Designing a minibinder against a DUF2188 domain-containing protein

A phenylalanine stands out on one strand of our target, a DUF2188 domain-containing protein, where its aromatic ring directly follows a charged run of lysine, arginine and glutamate.

The target sequence is: MSESTVRCWLVKREFGDRNIVTIVYATPDGTQYQRRERSSTALQTGSPVTAAADIPESDLEAVSDDEIRERYATEATRTANQYDPDEPI

The starting minibinder has 88 residues: SVKKEIKEFAFKIFNEENITLNSAIKLKSKLEDIVEKSKLKDTKKDFLKKALQAVISYKFNESSDKEEERMEKVTEAKKLFTKFLESQ

Every structure and outcome here is a computed prediction, untested by experiment. Each variant edits the best binder so far, called the current lead, and is compared with it. We begin from a design that the model cannot place reliably on the target.

The first variant combines D65N, in a loop, with E69D, in helix 4, and predicted affinity hardly moves. Removing one negative charge and shortening another side chain leaves the placement uncertain, and neither edit is kept.

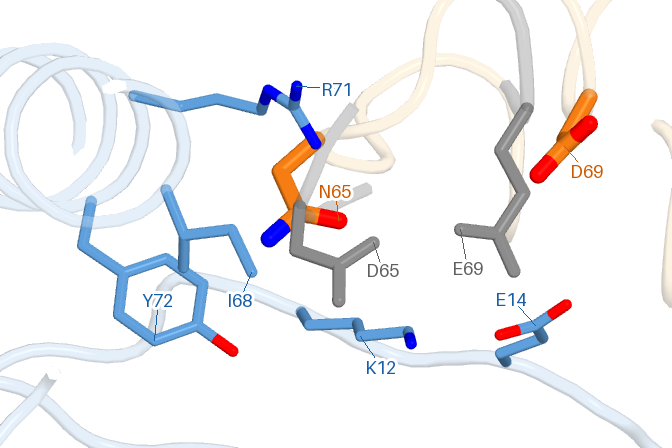
D65N and E69D are shown with target K12, E14, I68, R71 and Y72, with old side chains gray, new ones orange and target residues blue. Throughout, dashed lines are the polar contacts of just the one model drawn; the description keeps to bonds found in a majority of the models.

With L21D, in helix 2, predicted affinity falls. A carboxylate replaces a hydrophobic side chain, but without a dependable pose there are no contacts to explain the loss.

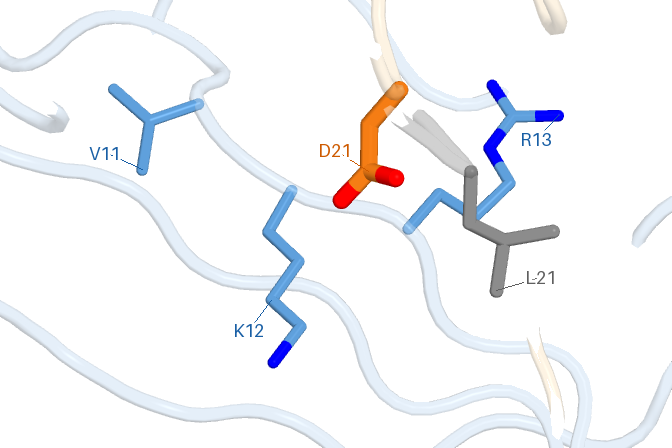
L21D is shown with target V11, K12 and R13, the old binder overlaid on the new pose.

N22K, I56F and S63I together make binding less likely, by the model. They lie in helix 2, helix 3 and a loop, respectively. The complex remains ill defined, so we cannot assign blame, and the starting design stays.

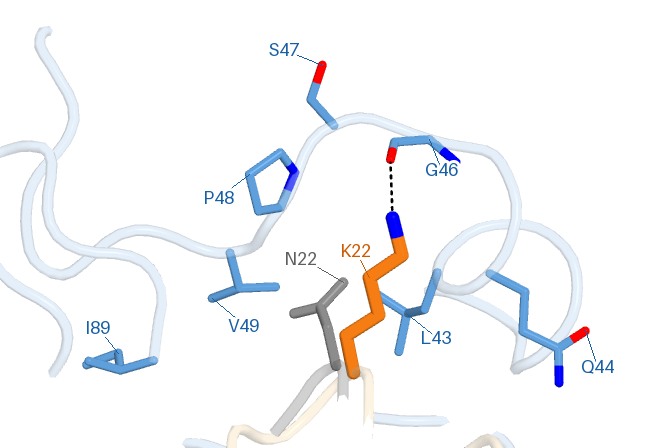
N22K is shown with target L43, Q44, G46, P48 and V49.

Pairing T20P with F60V raises predicted affinity and gives a new current lead. A definite pose now emerges: loop residue P20 rests against target P88 and I89, while V60, in helix 3, lies against target R13 and E14 and hydrogen-bonds to R13 through its backbone. Proline may stiffen the loop, or the smaller valine may let the helix approach the strand; the credit cannot be divided.

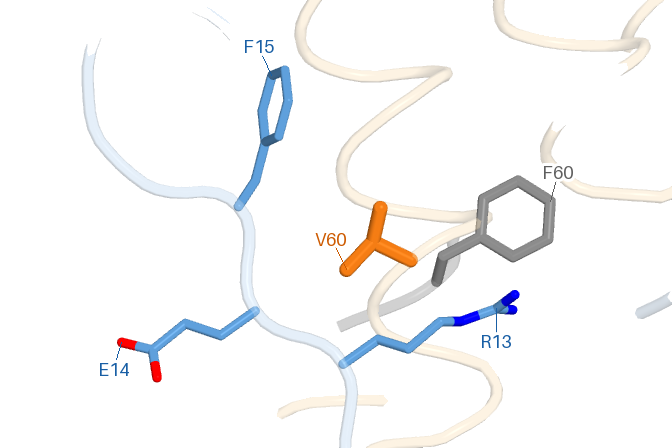
F60V is shown with target R13, E14 and F15.

Next come P20K, E62Q and D65H, and predicted affinity falls sharply. In the current lead, P20 meets the target's C-terminus, the E62 backbone bonds to target R78, and D65 forms a salt bridge with target R71. With the proline and both acids replaced, the model no longer settles on a pose, though any of the edits could be responsible.

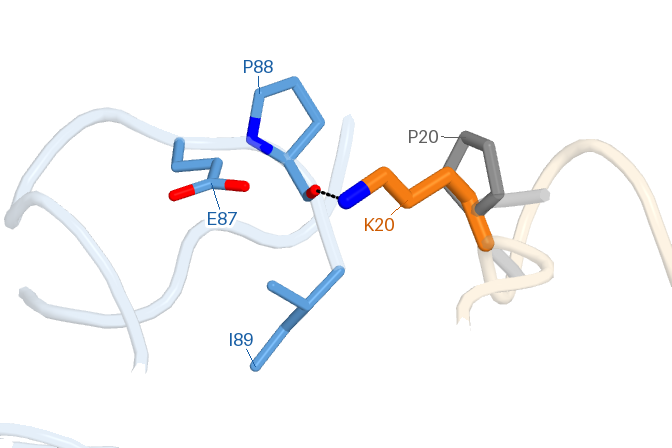
P20K is shown with target E87, P88 and I89.

S63I alone raises predicted affinity and is carried forward. The serine touches target L10 and hydrogen-bonds to R13. Isoleucine reaches target L10, V11 and I89, and its backbone pairing shifts from target K12 to R13. A larger nonpolar side chain probably suits this hydrophobic patch. The same edit appears in an earlier losing group, so a group's result need not hold for each member.

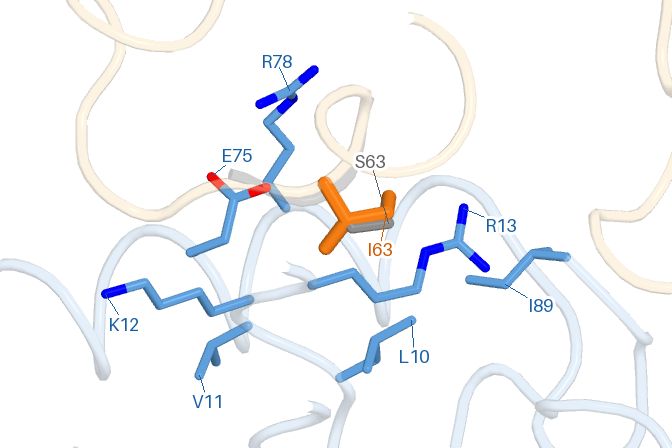
S63I is shown with target L10, V11, K12, R13 and I89.

The loop edits N18D and D65E lower predicted affinity. Binder position 18 gives up only glancing contacts. At 65, glutamate moves the salt bridge from target R71 to K12 and loses both a backbone hydrogen bond with target V11 and contact with Y72. Its extra length may disturb the loop, although this variant does not isolate it.

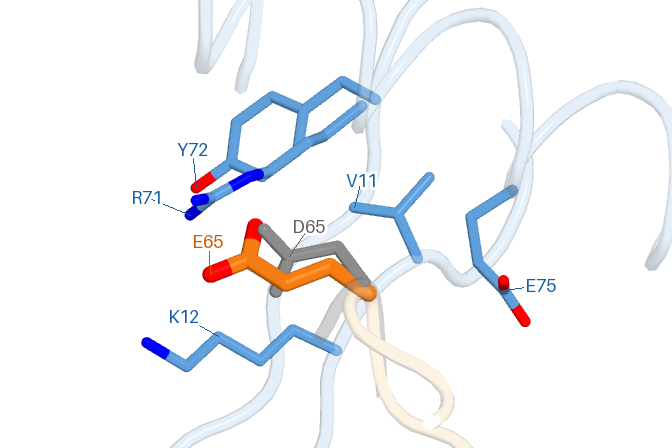
D65E is shown with target V11, K12, R71 and Y72.

K59A, in helix 3, makes the design far less likely to bind, by the model. Removing a positive charge near target R13 might seem helpful, but the backbone hydrogen bond to R13 disappears too, as does contact between binder V60 and target E14. Since alanine has the same backbone atoms, the lysine side chain plausibly helps position this segment.

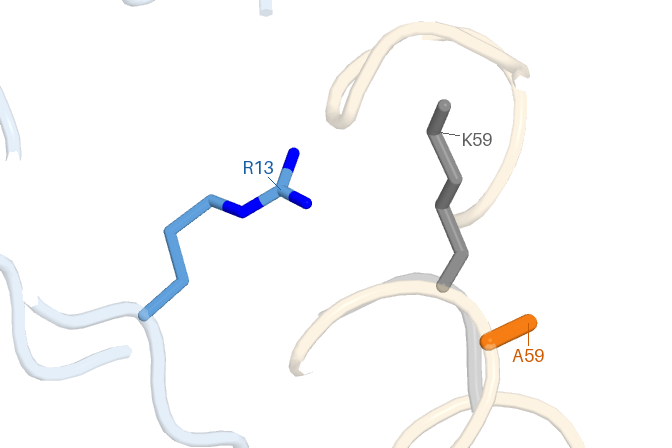
K59A is shown with target R13.

Predicted affinity also falls with S64N. Both side chains only graze the target, but the neighbouring binder residue I63 loses its backbone pairing with target R13 and its contact with V11. The cost seems to come through the shape of the loop.

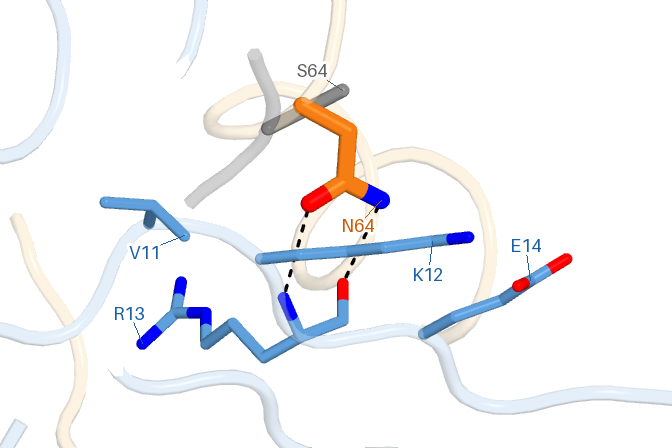
S64N is shown with target V11, K12, R13 and E14.

With K28F, in helix 2, predicted affinity rises, and the edit joins the current lead. The lysine has no consistent partner, whereas phenylalanine settles against target F15 and N19, probably sheltering the target's aromatic ring from water. Binder E32 also gains a hydrogen bond to target N19, and binder L21 reaches target V49.

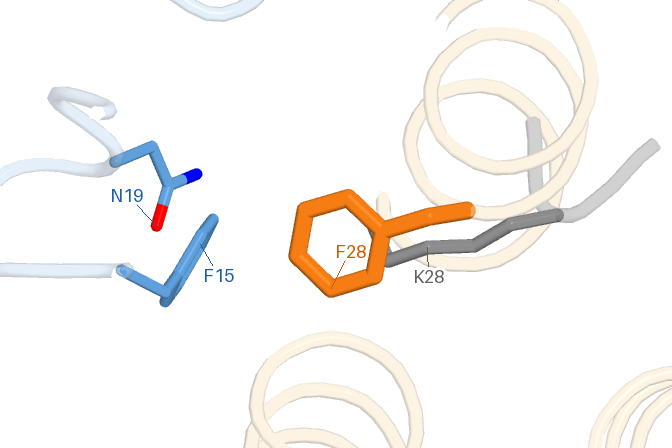
K28F is shown with target F15 and N19.

P20V, S57A and I63F leave predicted affinity about level and are not adopted. V20 adds contact with target I89, A57 closes on target F15, and F63 trades target V11 for K12 and Y83 while retaining its backbone pairing. More contact does not automatically make a better design.

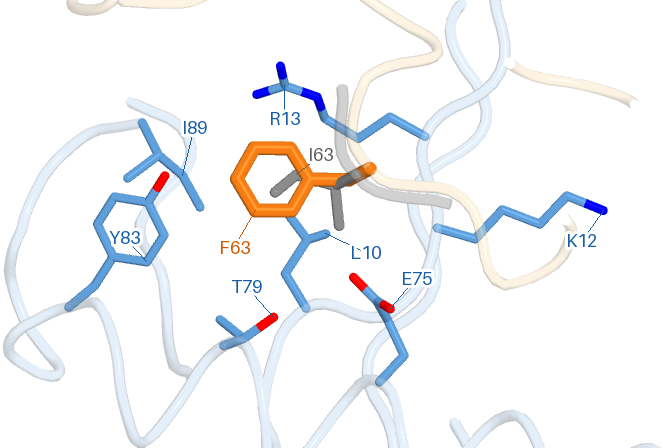
I63F is shown with target L10, K12, R13, Y83 and I89.

E32D makes no clear difference to predicted affinity, so glutamate stays. The shorter acid loses the hydrogen bond to target N19, suggesting that this bond contributes little.

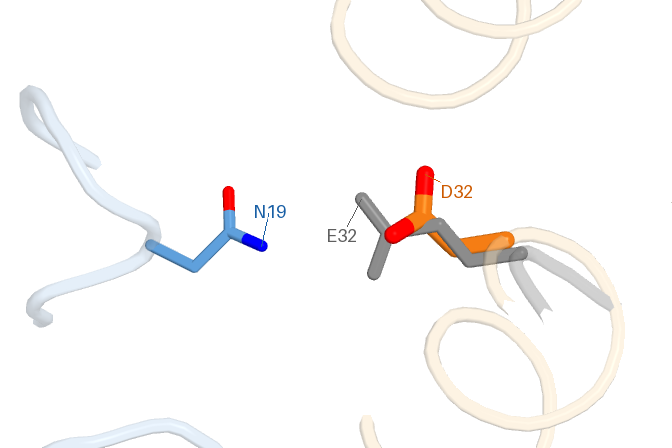
E32D is shown with target N19.

S29L makes binding more likely, by the model, and is kept. This helix 2 position exchanges a hydrogen bond to target Q44 for packing against S40 and Q44 on a target helix. Polar residues have carbon surfaces too, and covering them may be worth more than a hydrogen bond that water can replace.

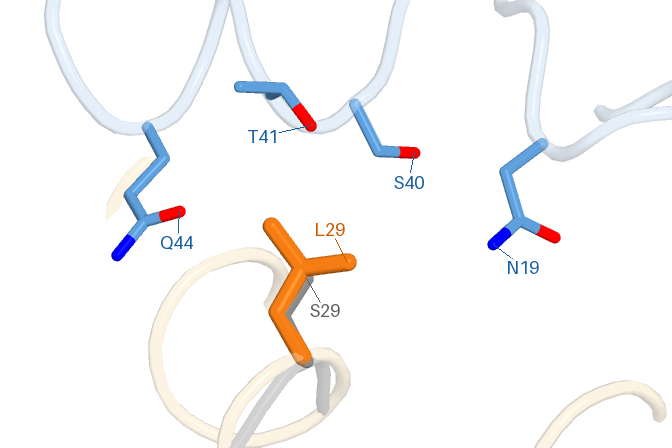
S29L is shown with target N19, S40, T41 and Q44.

After L21F, predicted affinity drops steeply. The ring reaches target V21 and L43, but elsewhere binder I25 loses target L43, binder K59 loses its hydrogen bond to target R13, and binder I63 no longer packs against that arginine. The added bulk probably wedges the surfaces apart, and leucine stays.

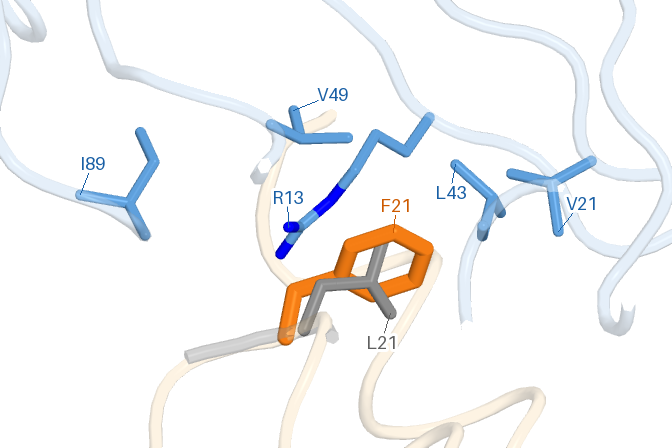
L21F is shown with target R13, V21, L43, V49 and I89.

Predicted affinity holds steady with Q53K, in helix 3. Either residue merely brushes target F15 and N19, consistent with a tolerant position at the rim. The current lead is unchanged.

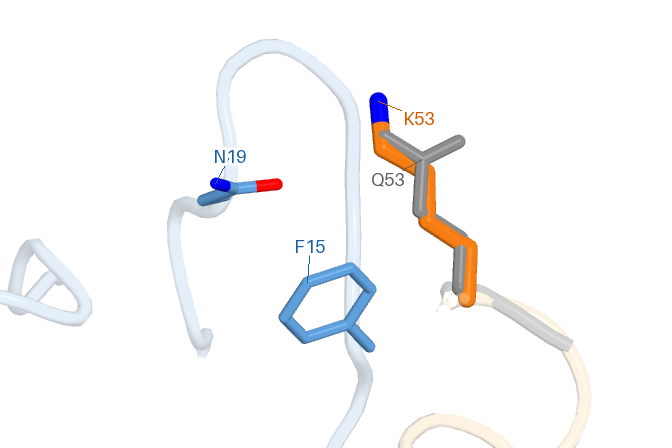
Q53K is shown with target F15 and N19.

N18K likewise leaves predicted affinity much the same and is set aside. Lysine forms a salt bridge with target E87 where asparagine has no lasting contact, but the cost of ordering and desolvating the pair may cancel the gain.

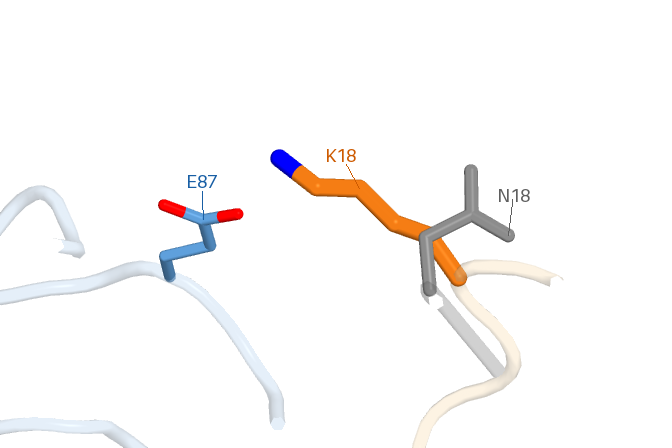
N18K is shown with target E87.

Combining N22S, E32Q and V60I lowers predicted affinity. Q32 keeps the bond to target N19, and I60 retains valine's contacts while adding target V21. The likeliest cause is at binder position 22, where asparagine hydrogen-bonds to the backbone of target L43 and V49 and leans on P48. The shorter serine loses these interactions, though it is not tested alone.

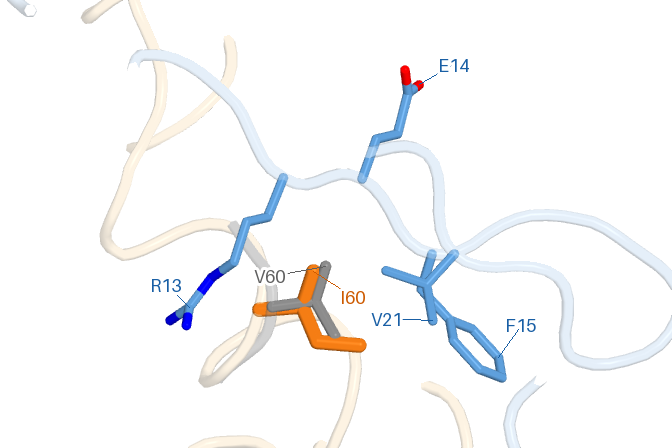
V60I is shown with target R13, E14, F15 and V21.

With N22Q, E36K and S64G, predicted affinity rises, and all three are retained. Glutamine keeps target L43 and P48 as partners and bonds to the backbone of G46 in place of V49. Binder position 36 stays clear of the target, and 64 still only skims it. Elsewhere, binder I25 and Q53 gain contact with target Q44 and F15, respectively, while contacts with target P88 and I89 are lost. No single edit can claim the improvement.

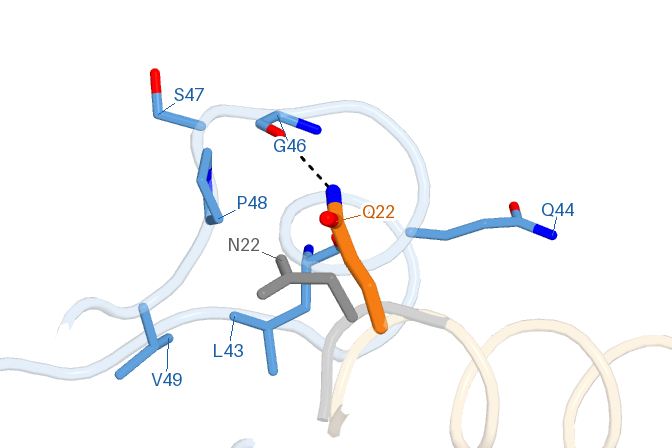
N22Q is shown with target L43, Q44, G46, P48 and V49.

This variant is the best overall, carrying T20P, N22Q, K28F, S29L, E36K, F60V, S63I and S64G. The model places it confidently and rates it far more likely to bind than the start.

Its sequence is: SVKKEIKEFAFKIFNEENIPLQSAIKLFLKLEDIVKKSKLKDTKKDFLKKALQAVISYKVNEIGDKEEERMEKVTEAKKLFTKFLESQ

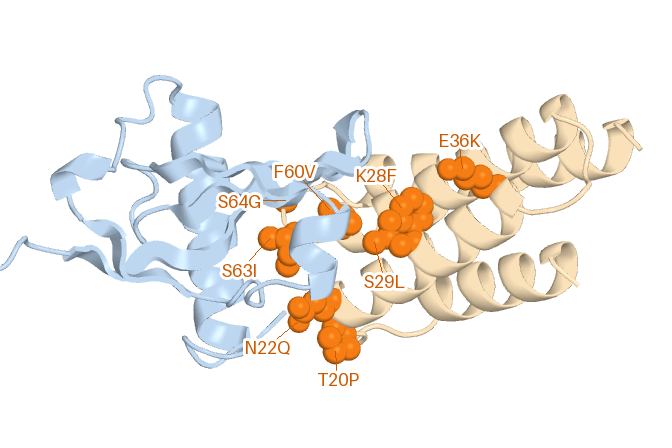
The final complex is shown with the target pale blue, the binder pale orange and side chains that differ from the start as orange spheres.

The predictions favor a binder that engages both the target strand from L10 to F15 and the helix and loop from S40 to V49. Along the strand, they favor lysine at binder position 59, a compact hydrophobic residue at 60 and a larger one at 63, all making backbone hydrogen bonds with target R13. On binder helix 2, they favor an aromatic ring at 28 against target F15, leucine at 29 against target S40 and Q44, leucine at 21, and probably an amide at 22 that can reach the target backbone.

They disfavor aspartate or phenylalanine at binder position 21, alanine at 59 and asparagine at 64, and give little reward for polar contacts at the rim. Above all, they argue against edits that disturb the backbone hydrogen bonds around target R13, even when new packing appears elsewhere.